The binder covers a surface made of two helical stretches and the loop between them, on a CFEM domain-containing protein from Trichoderma. This patch mixes acidic side chains, hydrophobic ones and exposed backbone. The binder is a nanobody of 117 residues, numbered sequentially along its chain rather than by an antibody scheme. All structures and binding outcomes here are computed, and none has been checked by experiment.

Target sequence: MKFSITFITLISTVFGQLGNIPSCAVNCIEQSVVKVTGCGSTDVDCACPHFDDIENDAIPCVISSQGCGPNANHDQIVAAAQDLCAGHE

Starting nanobody: EVQLVESGGGLVQPGGSLRLSCAASGGTFSSSFMGWFRQAPGKEREFVAAIYWSRGRIAYADSVKGRFTISADNSKNTAYLQMNSLKPEDTAVYYCAKFGTTDDVDWGQGTLVTVSS

Folding the sequences together gives this model.
């Protein structure tokens, strides 16, 4: 029997928005945010103006075994990240 | 069936240059990466460089940034890897790959690059 995560979702913050990005890509993106921009890893207002640079930096991690692997659907990951950044650019 | 035909490998002195080519056929490439991985003896295959056809996104491994340049010619379904300032540690078999979809990675046969004096 799986414990419900509904309570966590009800208290959701920025991480609730990150829920649209596949979980395998999240750490790679957060690392690239810090590396490329110096922003806080979840600071979307700081990071999103640098979307293209963060995307380019994150690709090697995302395609690695530490991320999603080379079979990950890149367009799906980009679309989720674009949705997150809507209104923060 | 996707086919990737690699060319351009060889023996070169340190500081030299080579250009690899990867001609692709037999598939849809607009929503995928085309790029190179390399494998030195006794080491795991590692990412080198890739270009995403539809978005024009380009990524490089940190070890090759500033020295290698990837490009594509859509009219020929061909990607190119210009390798400059080659070092002995760049010695490896270079594999062209199509990836970044839910399908399995498509690999070329590999082309050997040896950087030695």
């Amino acid at each position: 029997m799986k414990f419900s995560i509904t309570f966590i979702t009800l208290i959701s913050t920025v991480f609730g928005q990150l829920g649209n990005i596949p979980s395998c890509a999240v750490n790679c993106i957060e690392q690239s945010v810090v590396k490329v921009t110096g922003c806080g890893s979840t600071d979307v207002d700081c990071a999103c103006p640098h979307f293209d640079d963060i995307e380019n930096d994150a690709i090697p991690c995302v395609i690695s075994s530490q991320g999603c692997g080379p079979n990950a659907n890149h367009d799906q990951i980009v679309a989720a990240a674009q949705d997150l950044c809507a209104g923060h650019e | 069936e996707v086919q990737l035909v690699e060319s351009g490998g060889g023996l070169v002195q340190p500081g030299g240059s080579l250009r690899l080519s990867c001609a692709a056929s037999g598939g849809t490439f607009s929503s995928s990466f085309m790029g190179w991985f390399r494998q030195a003896p006794g080491k795991e295959r590692e990412f080198v460089a890739a270009i995403y056809w539809s978005r024009g996104r380009i990524a490089y491994a940190d070890s090759v940034k500033g020295r290698f340049t990837i490009s594509a010619d859509n009219s020929k379904n061909t990607a190119y890897l210009q390798m400059n300032s080659l070092k002995p540690e760049d010695t490896a078999v270079y594999y062209c790959a199509k990836f970044g979809t839910t399908d399995d990675v498509d690999w070329g046969q590999g082309t050997l690059v040896t950087v030695s004096s």

At the start, the nanobody's CDR2 loop faces target Asp52, Glu55 and Asp75. Its phenylalanines lie against target Ile59, Pro60, Ile63, Pro70 and His74, while CDR3 follows the target backbone from Pro70 to His74. Each variant is built from and compared with the reference, the best design so far.

## Phenylalanine at 100

What happens on changing glycine 100 to phenylalanine? This CDR3 glycine forms backbone hydrogen bonds with target Pro70 and His74.

The variant is predicted to bind far more weakly, and the model cannot place it reliably. With the two backbones so close, there is probably no room for a ring.

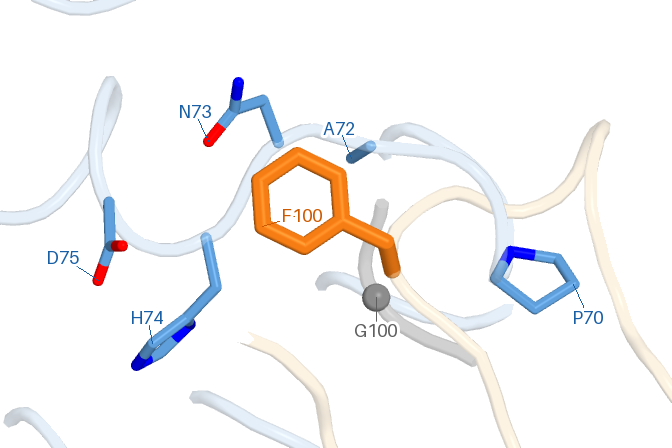
Glycine 100 to phenylalanine, overlaid on the reference pose near target Pro70 and Ala72 to Asp75, with the old side chain gray, the new one orange and target residues blue. Each close-up shows one of several predicted models, with close polar atoms joined by dashes; the text goes by what most predictions agree on, which may be fewer bonds.

## Alanine at 32, serine at 101

How does the nanobody respond to serine 32 to alanine together with threonine 101 to serine? Ser32 in CDR1 has no lasting target contact, while Thr101 shares a backbone hydrogen bond with target Ala72.

The modelled interaction gets much stronger, and this variant becomes the reference. Ala32 stays off the target, and the backbone of Ser101 bonds to target Asn73. Binder Phe33 gains contact with target Ile63, Phe37 with Pro70, and Arg57 hydrogen-bonds to Asn56, though some contacts lapse, including binder Ser31's bond to target Asp75. Removing a methyl group at 101 may let CDR3 settle differently, but either change could be responsible.

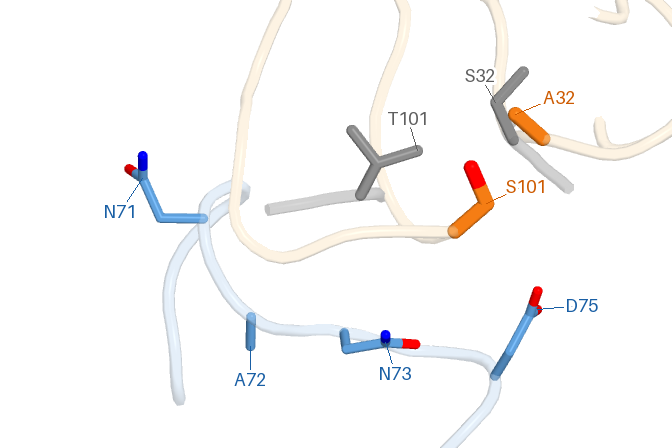
Threonine 101 to serine and serine 32 to alanine, with target Asn71, Ala72, Asn73 and Asp75.

## Asparagine at 100

What about glycine 100 to asparagine? In the current reference, the glycine pairs with the backbone of target His74 and Asp75.

This variant scores far below the reference and has no dependable docking position. A smaller, polar side chain also fares badly, suggesting that the site needs glycine's compactness or its backbone freedom.

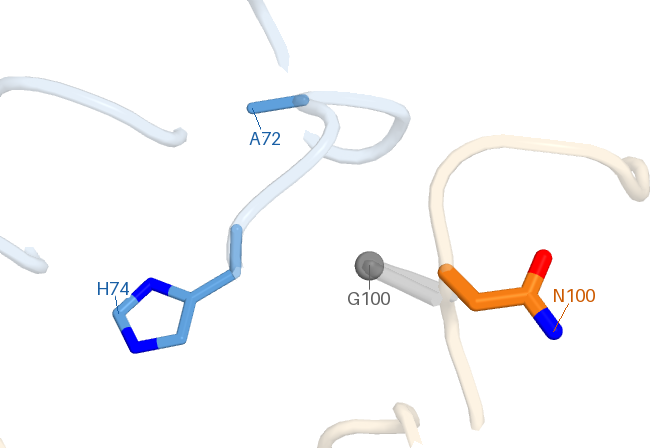
Glycine 100 to asparagine, beside target Ala72 and His74.

## Aspartate at 28

Does threonine 28 to aspartate matter? The nanobody's Thr28 makes no consistent contact with the target.

Predicted binding is essentially unchanged, so the reference stays. Asp28 makes no contact either, and its charge is presumably too distant to count.

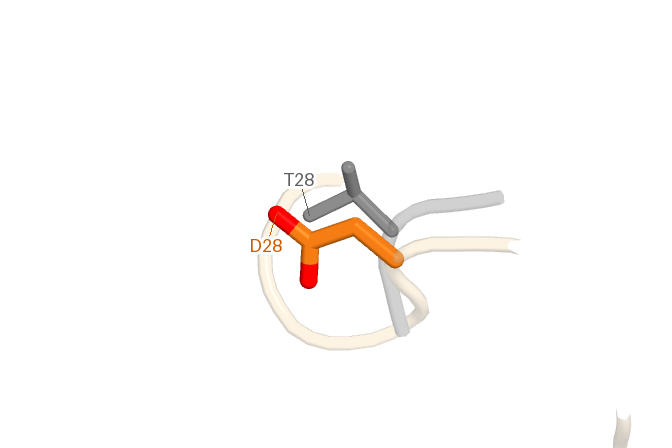
Threonine 28 to aspartate, with no target residue near enough to be drawn.

## Tyrosine at 99, glycine at 103

What comes of pairing phenylalanine 99 to tyrosine with aspartate 103 to glycine in CDR3? Phe99 rests against target Ile63 and Pro70, and Asp103 only grazes target Asn71 and Asn73.

The pair is predicted to bind much worse, with no trustworthy placement. The hydroxyl may be unwelcome in a hydrophobic spot, or the glycine may loosen the loop. This variant cannot separate the two.

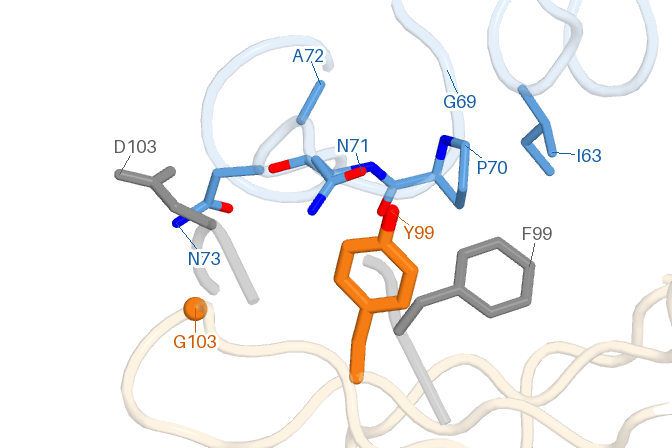
Phenylalanine 99 to tyrosine and aspartate 103 to glycine, overlaid on the reference pose near target Ile63 and Gly69 to Asn73.

## Phenylalanine at 57

How does arginine 57 to phenylalanine fare? This CDR2 arginine forms salt bridges with target Asp52 and Glu55, hydrogen-bonds to Asn56 and leans on Ile59.

The modelled interaction gets far weaker, and the binding position becomes uncertain. A ring could in principle cover the isoleucine, but it offers the acidic residues neither charge nor hydrogen bonds, which likely explains the loss.

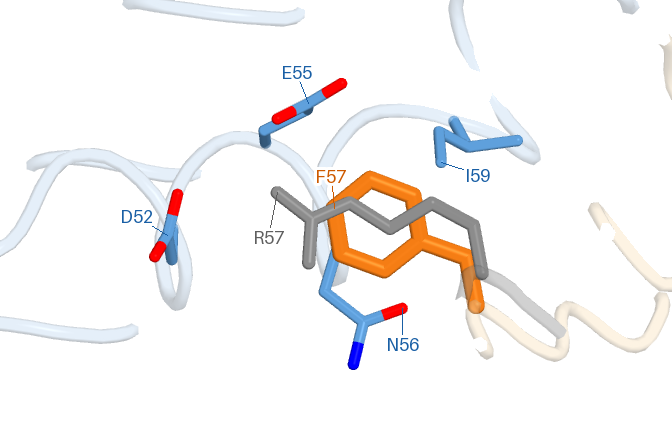
Arginine 57 to phenylalanine, with target Asp52, Glu55, Asn56 and Ile59.

## Glycine at 31, threonine at 101

What if serine 31 to glycine accompanies serine 101 to threonine? Ser31 brushes target Asp75, and the backbone of Ser101 bonds to target Asn73.

The variant scores well below the reference. Gly31 has no lasting contact, Thr101 only skims the target loop, and binder Phe33 and Phe37 both lose target Ile63. Together with the earlier pair, this points toward serine as the better fit at 101, although the glycine could contribute.

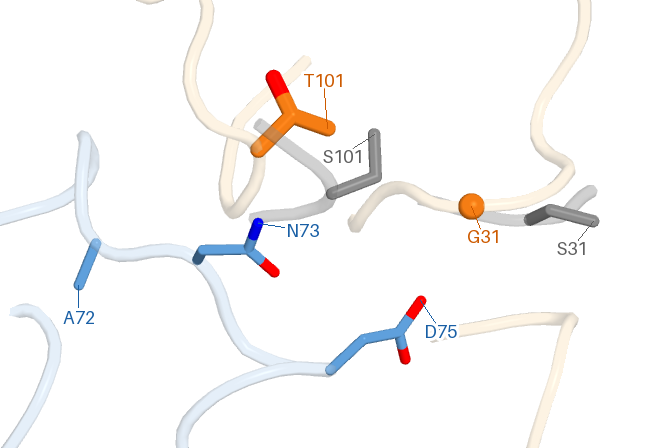
Serine 101 to threonine and serine 31 to glycine, with target Ala72, Asn73 and Asp75.

## Asparagine at 104

What does aspartate 104 to asparagine do? This CDR3 residue lies at the edge of the interface, just reaching target Asn71.

The variant scores about level with the reference and is not kept. Asn104 makes the same faint contact, so the charge here seems to matter little.

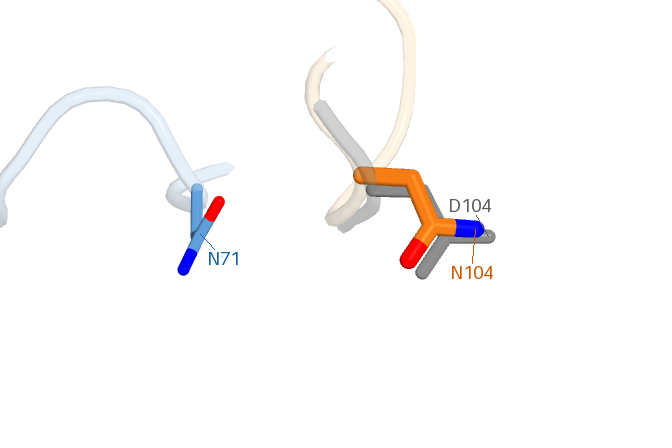
Aspartate 104 to asparagine, next to target Asn71.

## Arginine at 33, valine at 59

What follows from phenylalanine 33 to arginine plus alanine 59 to valine? The nanobody's Phe33 sits against target Ile59, Ile63 and His74, and its Ala59 against target Ile59 and Pro60.

This combination is predicted to bind far worse, and the model finds no convincing arrangement. Burying a charge among isoleucines is probably costly, and valine might crowd a space that alanine already fills. Either could be the cause.

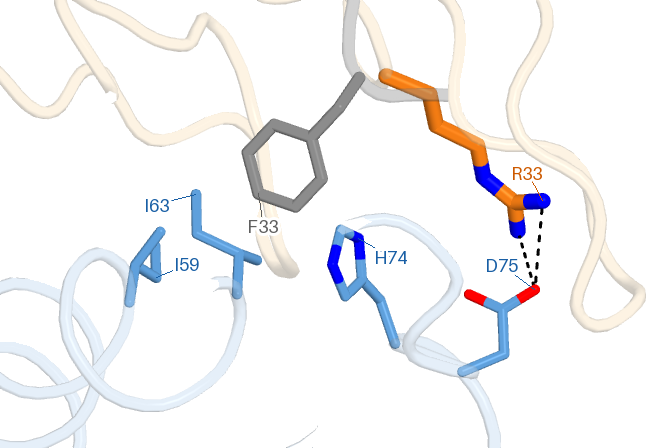
Phenylalanine 33 to arginine, with target Ile59, Ile63, His74 and Asp75.

## Glutamate at 103

What is the effect of aspartate 103 to glutamate? The nanobody's aspartate has only glancing contact with target Asn71 and Asn73.

The variant is predicted to bind more tightly and takes over as the reference. Glu103 makes a backbone hydrogen bond to target Asn71 and lies against Ala72, while binder Phe33 loses touch with target His74. The charge is the same, so the extra methylene probably helps the residue fit along the target loop.

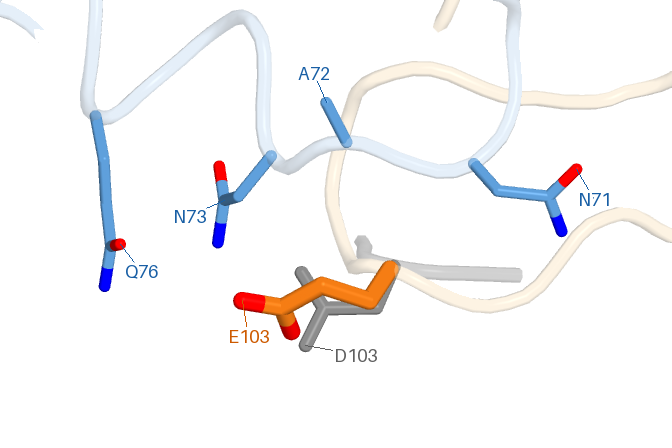
Aspartate 103 to glutamate, with target Asn71, Ala72, Asn73 and Gln76.

## Tryptophan at 99

How does the interface take phenylalanine 99 to tryptophan? The nanobody's ring covers target Ile63 and Pro70.

Predicted binding is much weaker, and no clear docking position emerges. Tryptophan is still aromatic, but its double ring probably does not match the space between these residues.

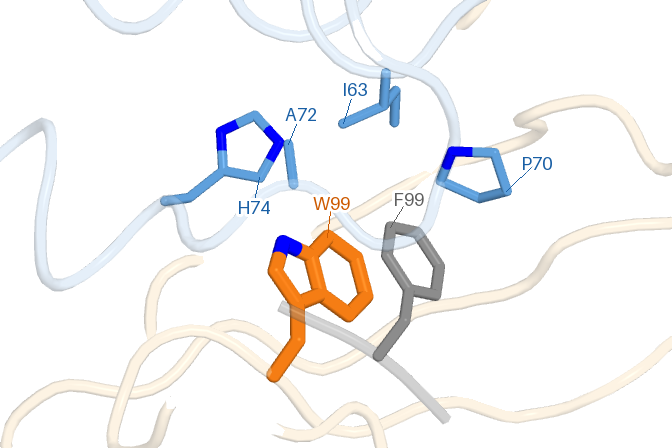
Phenylalanine 99 to tryptophan, among target Ile63, Pro70, Ala72 and His74.

## Aspartate at 33

Where does phenylalanine 33 to aspartate lead? In this reference, Phe33 contacts target Ile59 and Ile63.

The modelled interaction weakens sharply. Asp33 holds no steady contact and the nanobody shifts, so that its Tyr52 loses target Asp75 and its Phe99 loses target Pro70. A short, charged side chain seems a poor partner for this hydrophobic surface.

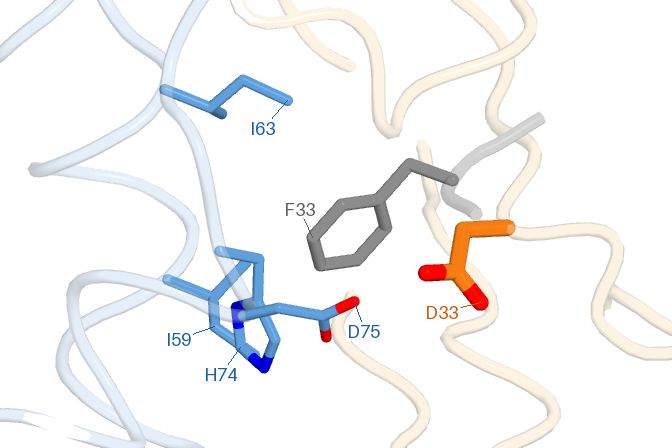
Phenylalanine 33 to aspartate, with target Ile59, Ile63, His74 and Asp75.

## Leucine at 52, isoleucine at 99

What happens with tyrosine 52 to leucine and phenylalanine 99 to isoleucine? Tyr52 in CDR2 touches and hydrogen-bonds to target Asp75, while Phe99 lies on target Ile63 and Pro70.

The variant scores far below the reference and cannot be positioned with confidence. Leucine lacks the tyrosine's hydroxyl, and isoleucine lacks a flat face. Both losses could matter, and their shares are unknown.

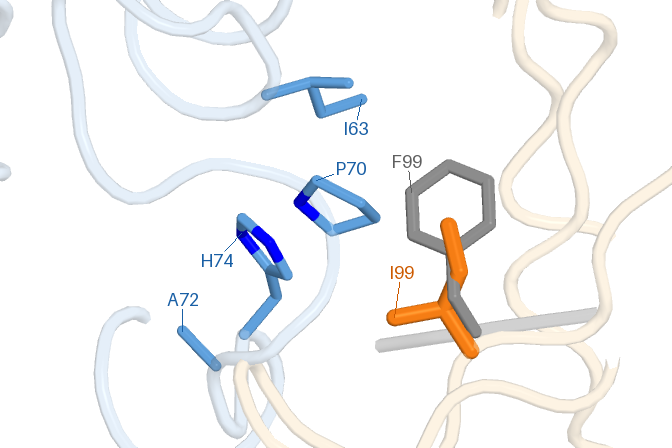
Phenylalanine 99 to isoleucine, overlaid on the reference pose near target Ile63, Pro70, Ala72 and His74.

## Leucine at 33

What about phenylalanine 33 to leucine? The ring being replaced rests on target Ile59 and Ile63.

The nanobody is predicted to bind much more weakly, with its placement left in doubt. Being hydrophobic is apparently not enough here, and leucine's shorter, forked side chain may fit poorly.

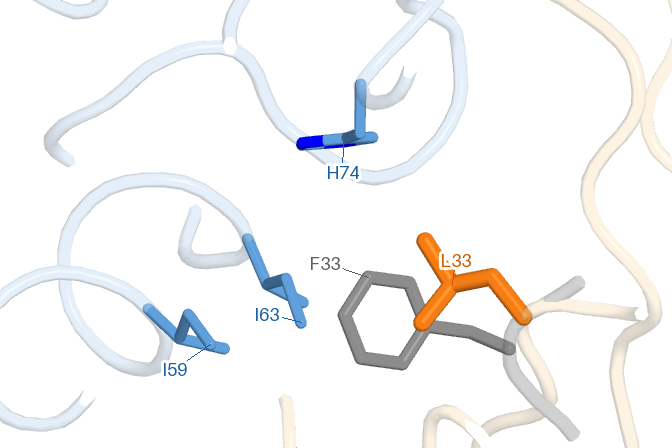
Phenylalanine 33 to leucine, overlaid on the reference pose near target Ile59, Ile63 and His74.

## Leucine at 101

What does serine 101 to leucine bring? The serine holds target Asn73 through a backbone hydrogen bond.

This variant falls far below the reference in predicted binding and lacks a reliable pose. Leucine has the same backbone groups, so its bulk or the missing hydroxyl is the likely problem. That fits the apparent preference for serine over threonine.

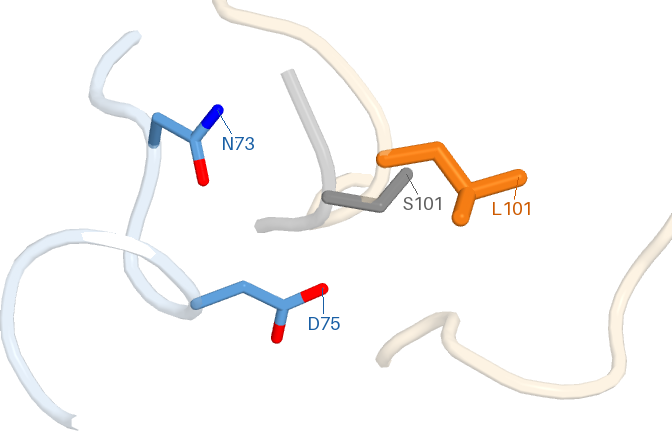
Serine 101 to leucine, overlaid on the reference pose near target Asn73 and Asp75.

## Valine at 102

How much does threonine 102 to valine alter things? This CDR3 threonine makes only light contact with target Ala72 and Asn73.

The modelled interaction gets much weaker. Val102 still brushes target Asn73, but binder Phe33 and Phe37 lose target Ile63, and Phe37 also loses Pro70. The residue's own contacts do not explain so large a drop. Perhaps the hydroxyl helps shape CDR3.

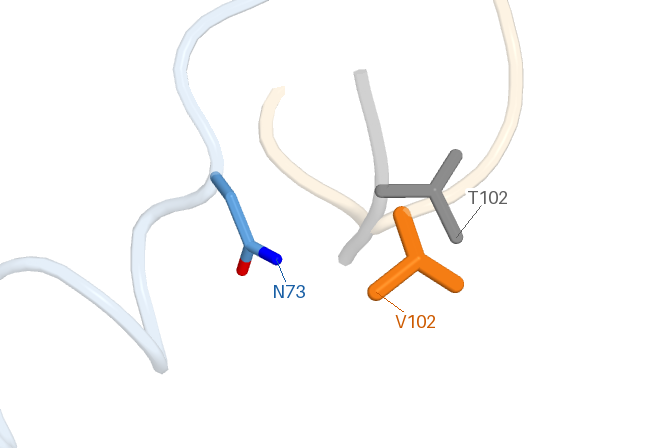
Threonine 102 to valine, beside target Asn73.

## Isoleucine at 105

What results from valine 105 to isoleucine? The nanobody's valine sits against target Pro70 and Asn71.

The variant is predicted to bind far worse. Ile105 keeps the same partners, but contacts rearrange elsewhere: binder Phe33 trades target Ile63 for His74, and binder Arg57 loses target Asn56. The added carbon may nudge the nanobody out of position, though the local contacts give no clear answer.

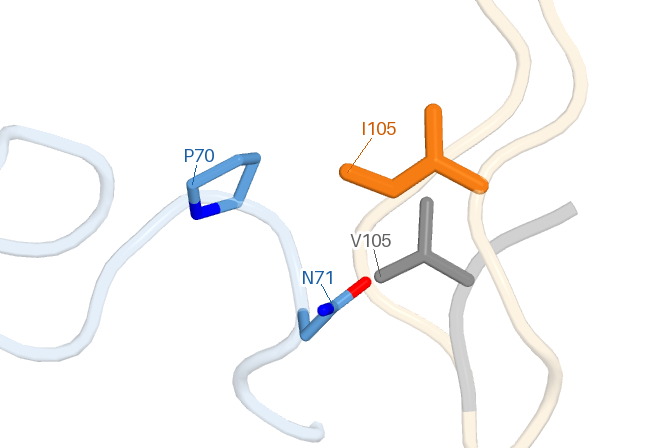
Valine 105 to isoleucine, with target Pro70 and Asn71.

## Methionine at 33

How does phenylalanine 33 to methionine compare? The nanobody's Phe33 touches target Ile59 and Ile63.

This variant is predicted to bind better and becomes the reference. Met33 keeps target Ile63 and reaches His74 in place of Ile59. Binder Tyr52 gains hydrogen bonds to the backbone of target His74 and Asp75, while binder Arg57 gives up its bond to target Asn56. Methionine is uncharged, unlike aspartate and arginine, and unbranched, unlike leucine, so it can probably bend to fit this hydrophobic gap.

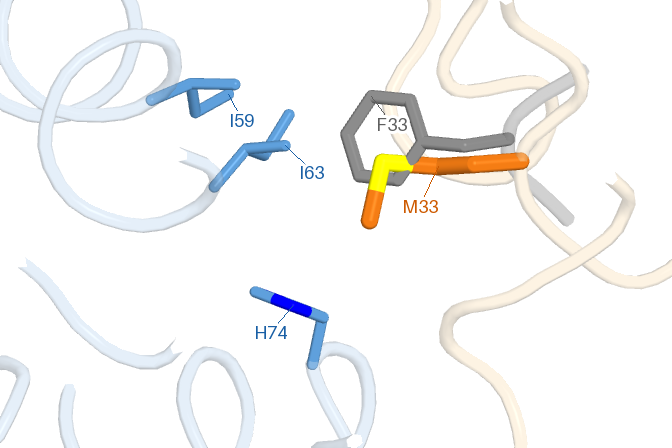
Phenylalanine 33 to methionine, with target Ile59, Ile63 and His74.

## Arginine at 100, isoleucine at 103

What comes of glycine 100 to arginine alongside glutamate 103 to isoleucine? Gly100 pairs with the backbone of target His74 and Asp75, and Glu103 bonds to target Asn71 and lies against Ala72.

The pair scores far below the reference, and the model cannot settle on a placement. Earlier replacements of Gly100 make the arginine a likely cause, but the isoleucine may add to the loss.

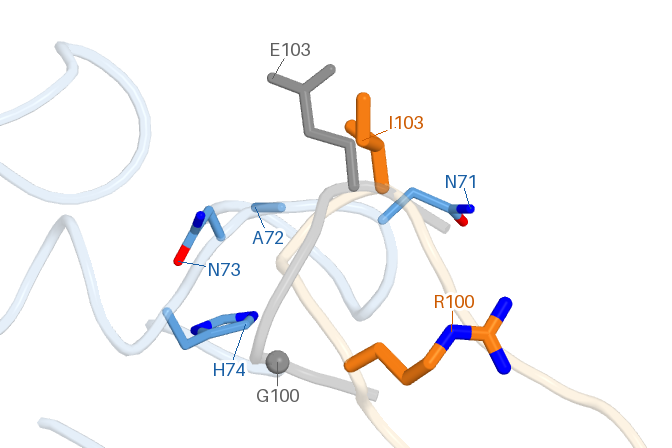
Glycine 100 to arginine and glutamate 103 to isoleucine, overlaid on the reference pose near target Asn71 to His74.

## What this target wants

The best design carries serine 32 to alanine, phenylalanine 33 to methionine, threonine 101 to serine and aspartate 103 to glutamate. It is predicted to bind far more tightly than the starting nanobody, and its interface is modelled with confidence.

Its sequence: EVQLVESGGGLVQPGGSLRLSCAASGGTFSSAMMGWFRQAPGKEREFVAAIYWSRGRIAYADSVKGRFTISADNSKNTAYLQMNSLKPEDTAVYYCAKFGSTEDVDWGQGTLVTVSS

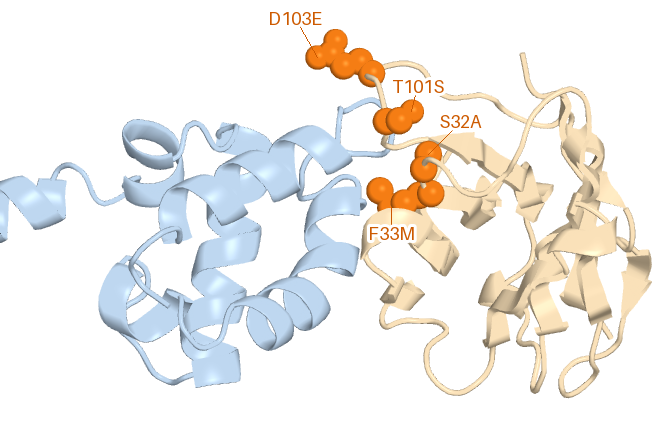
The whole complex, with the target pale blue, the nanobody pale orange and side chains that differ from the start as orange spheres.

The predictions favor a closely fitted hydrophobic center over target Ile63, Pro70 and His74. On the binder, that means flexible methionine at 33, phenylalanine at 99 and valine at 105, supported by framework Phe37, Phe47 and Trp107.

Along the target's Asn71 to Asp75 stretch, they favor a CDR3 that gets close enough for backbone hydrogen bonds, with glycine at 100, probably serine at 101, threonine at 102 and glutamate at 103. Target Asp52 and Glu55 suit a positive partner, supplied by binder Arg57 and, for Glu55, by Arg55 too. Binder Tyr52 hydrogen-bonds to target His74 and Asp75, though it was never changed alone.

The changes tried at binder positions 28 and 104 make little predicted difference. The models argue against adding a side chain at 100, adding bulk at 99, 101 or 105, placing a charge or leucine at 33, and giving up the arginine at 57 or the hydroxyl at 102.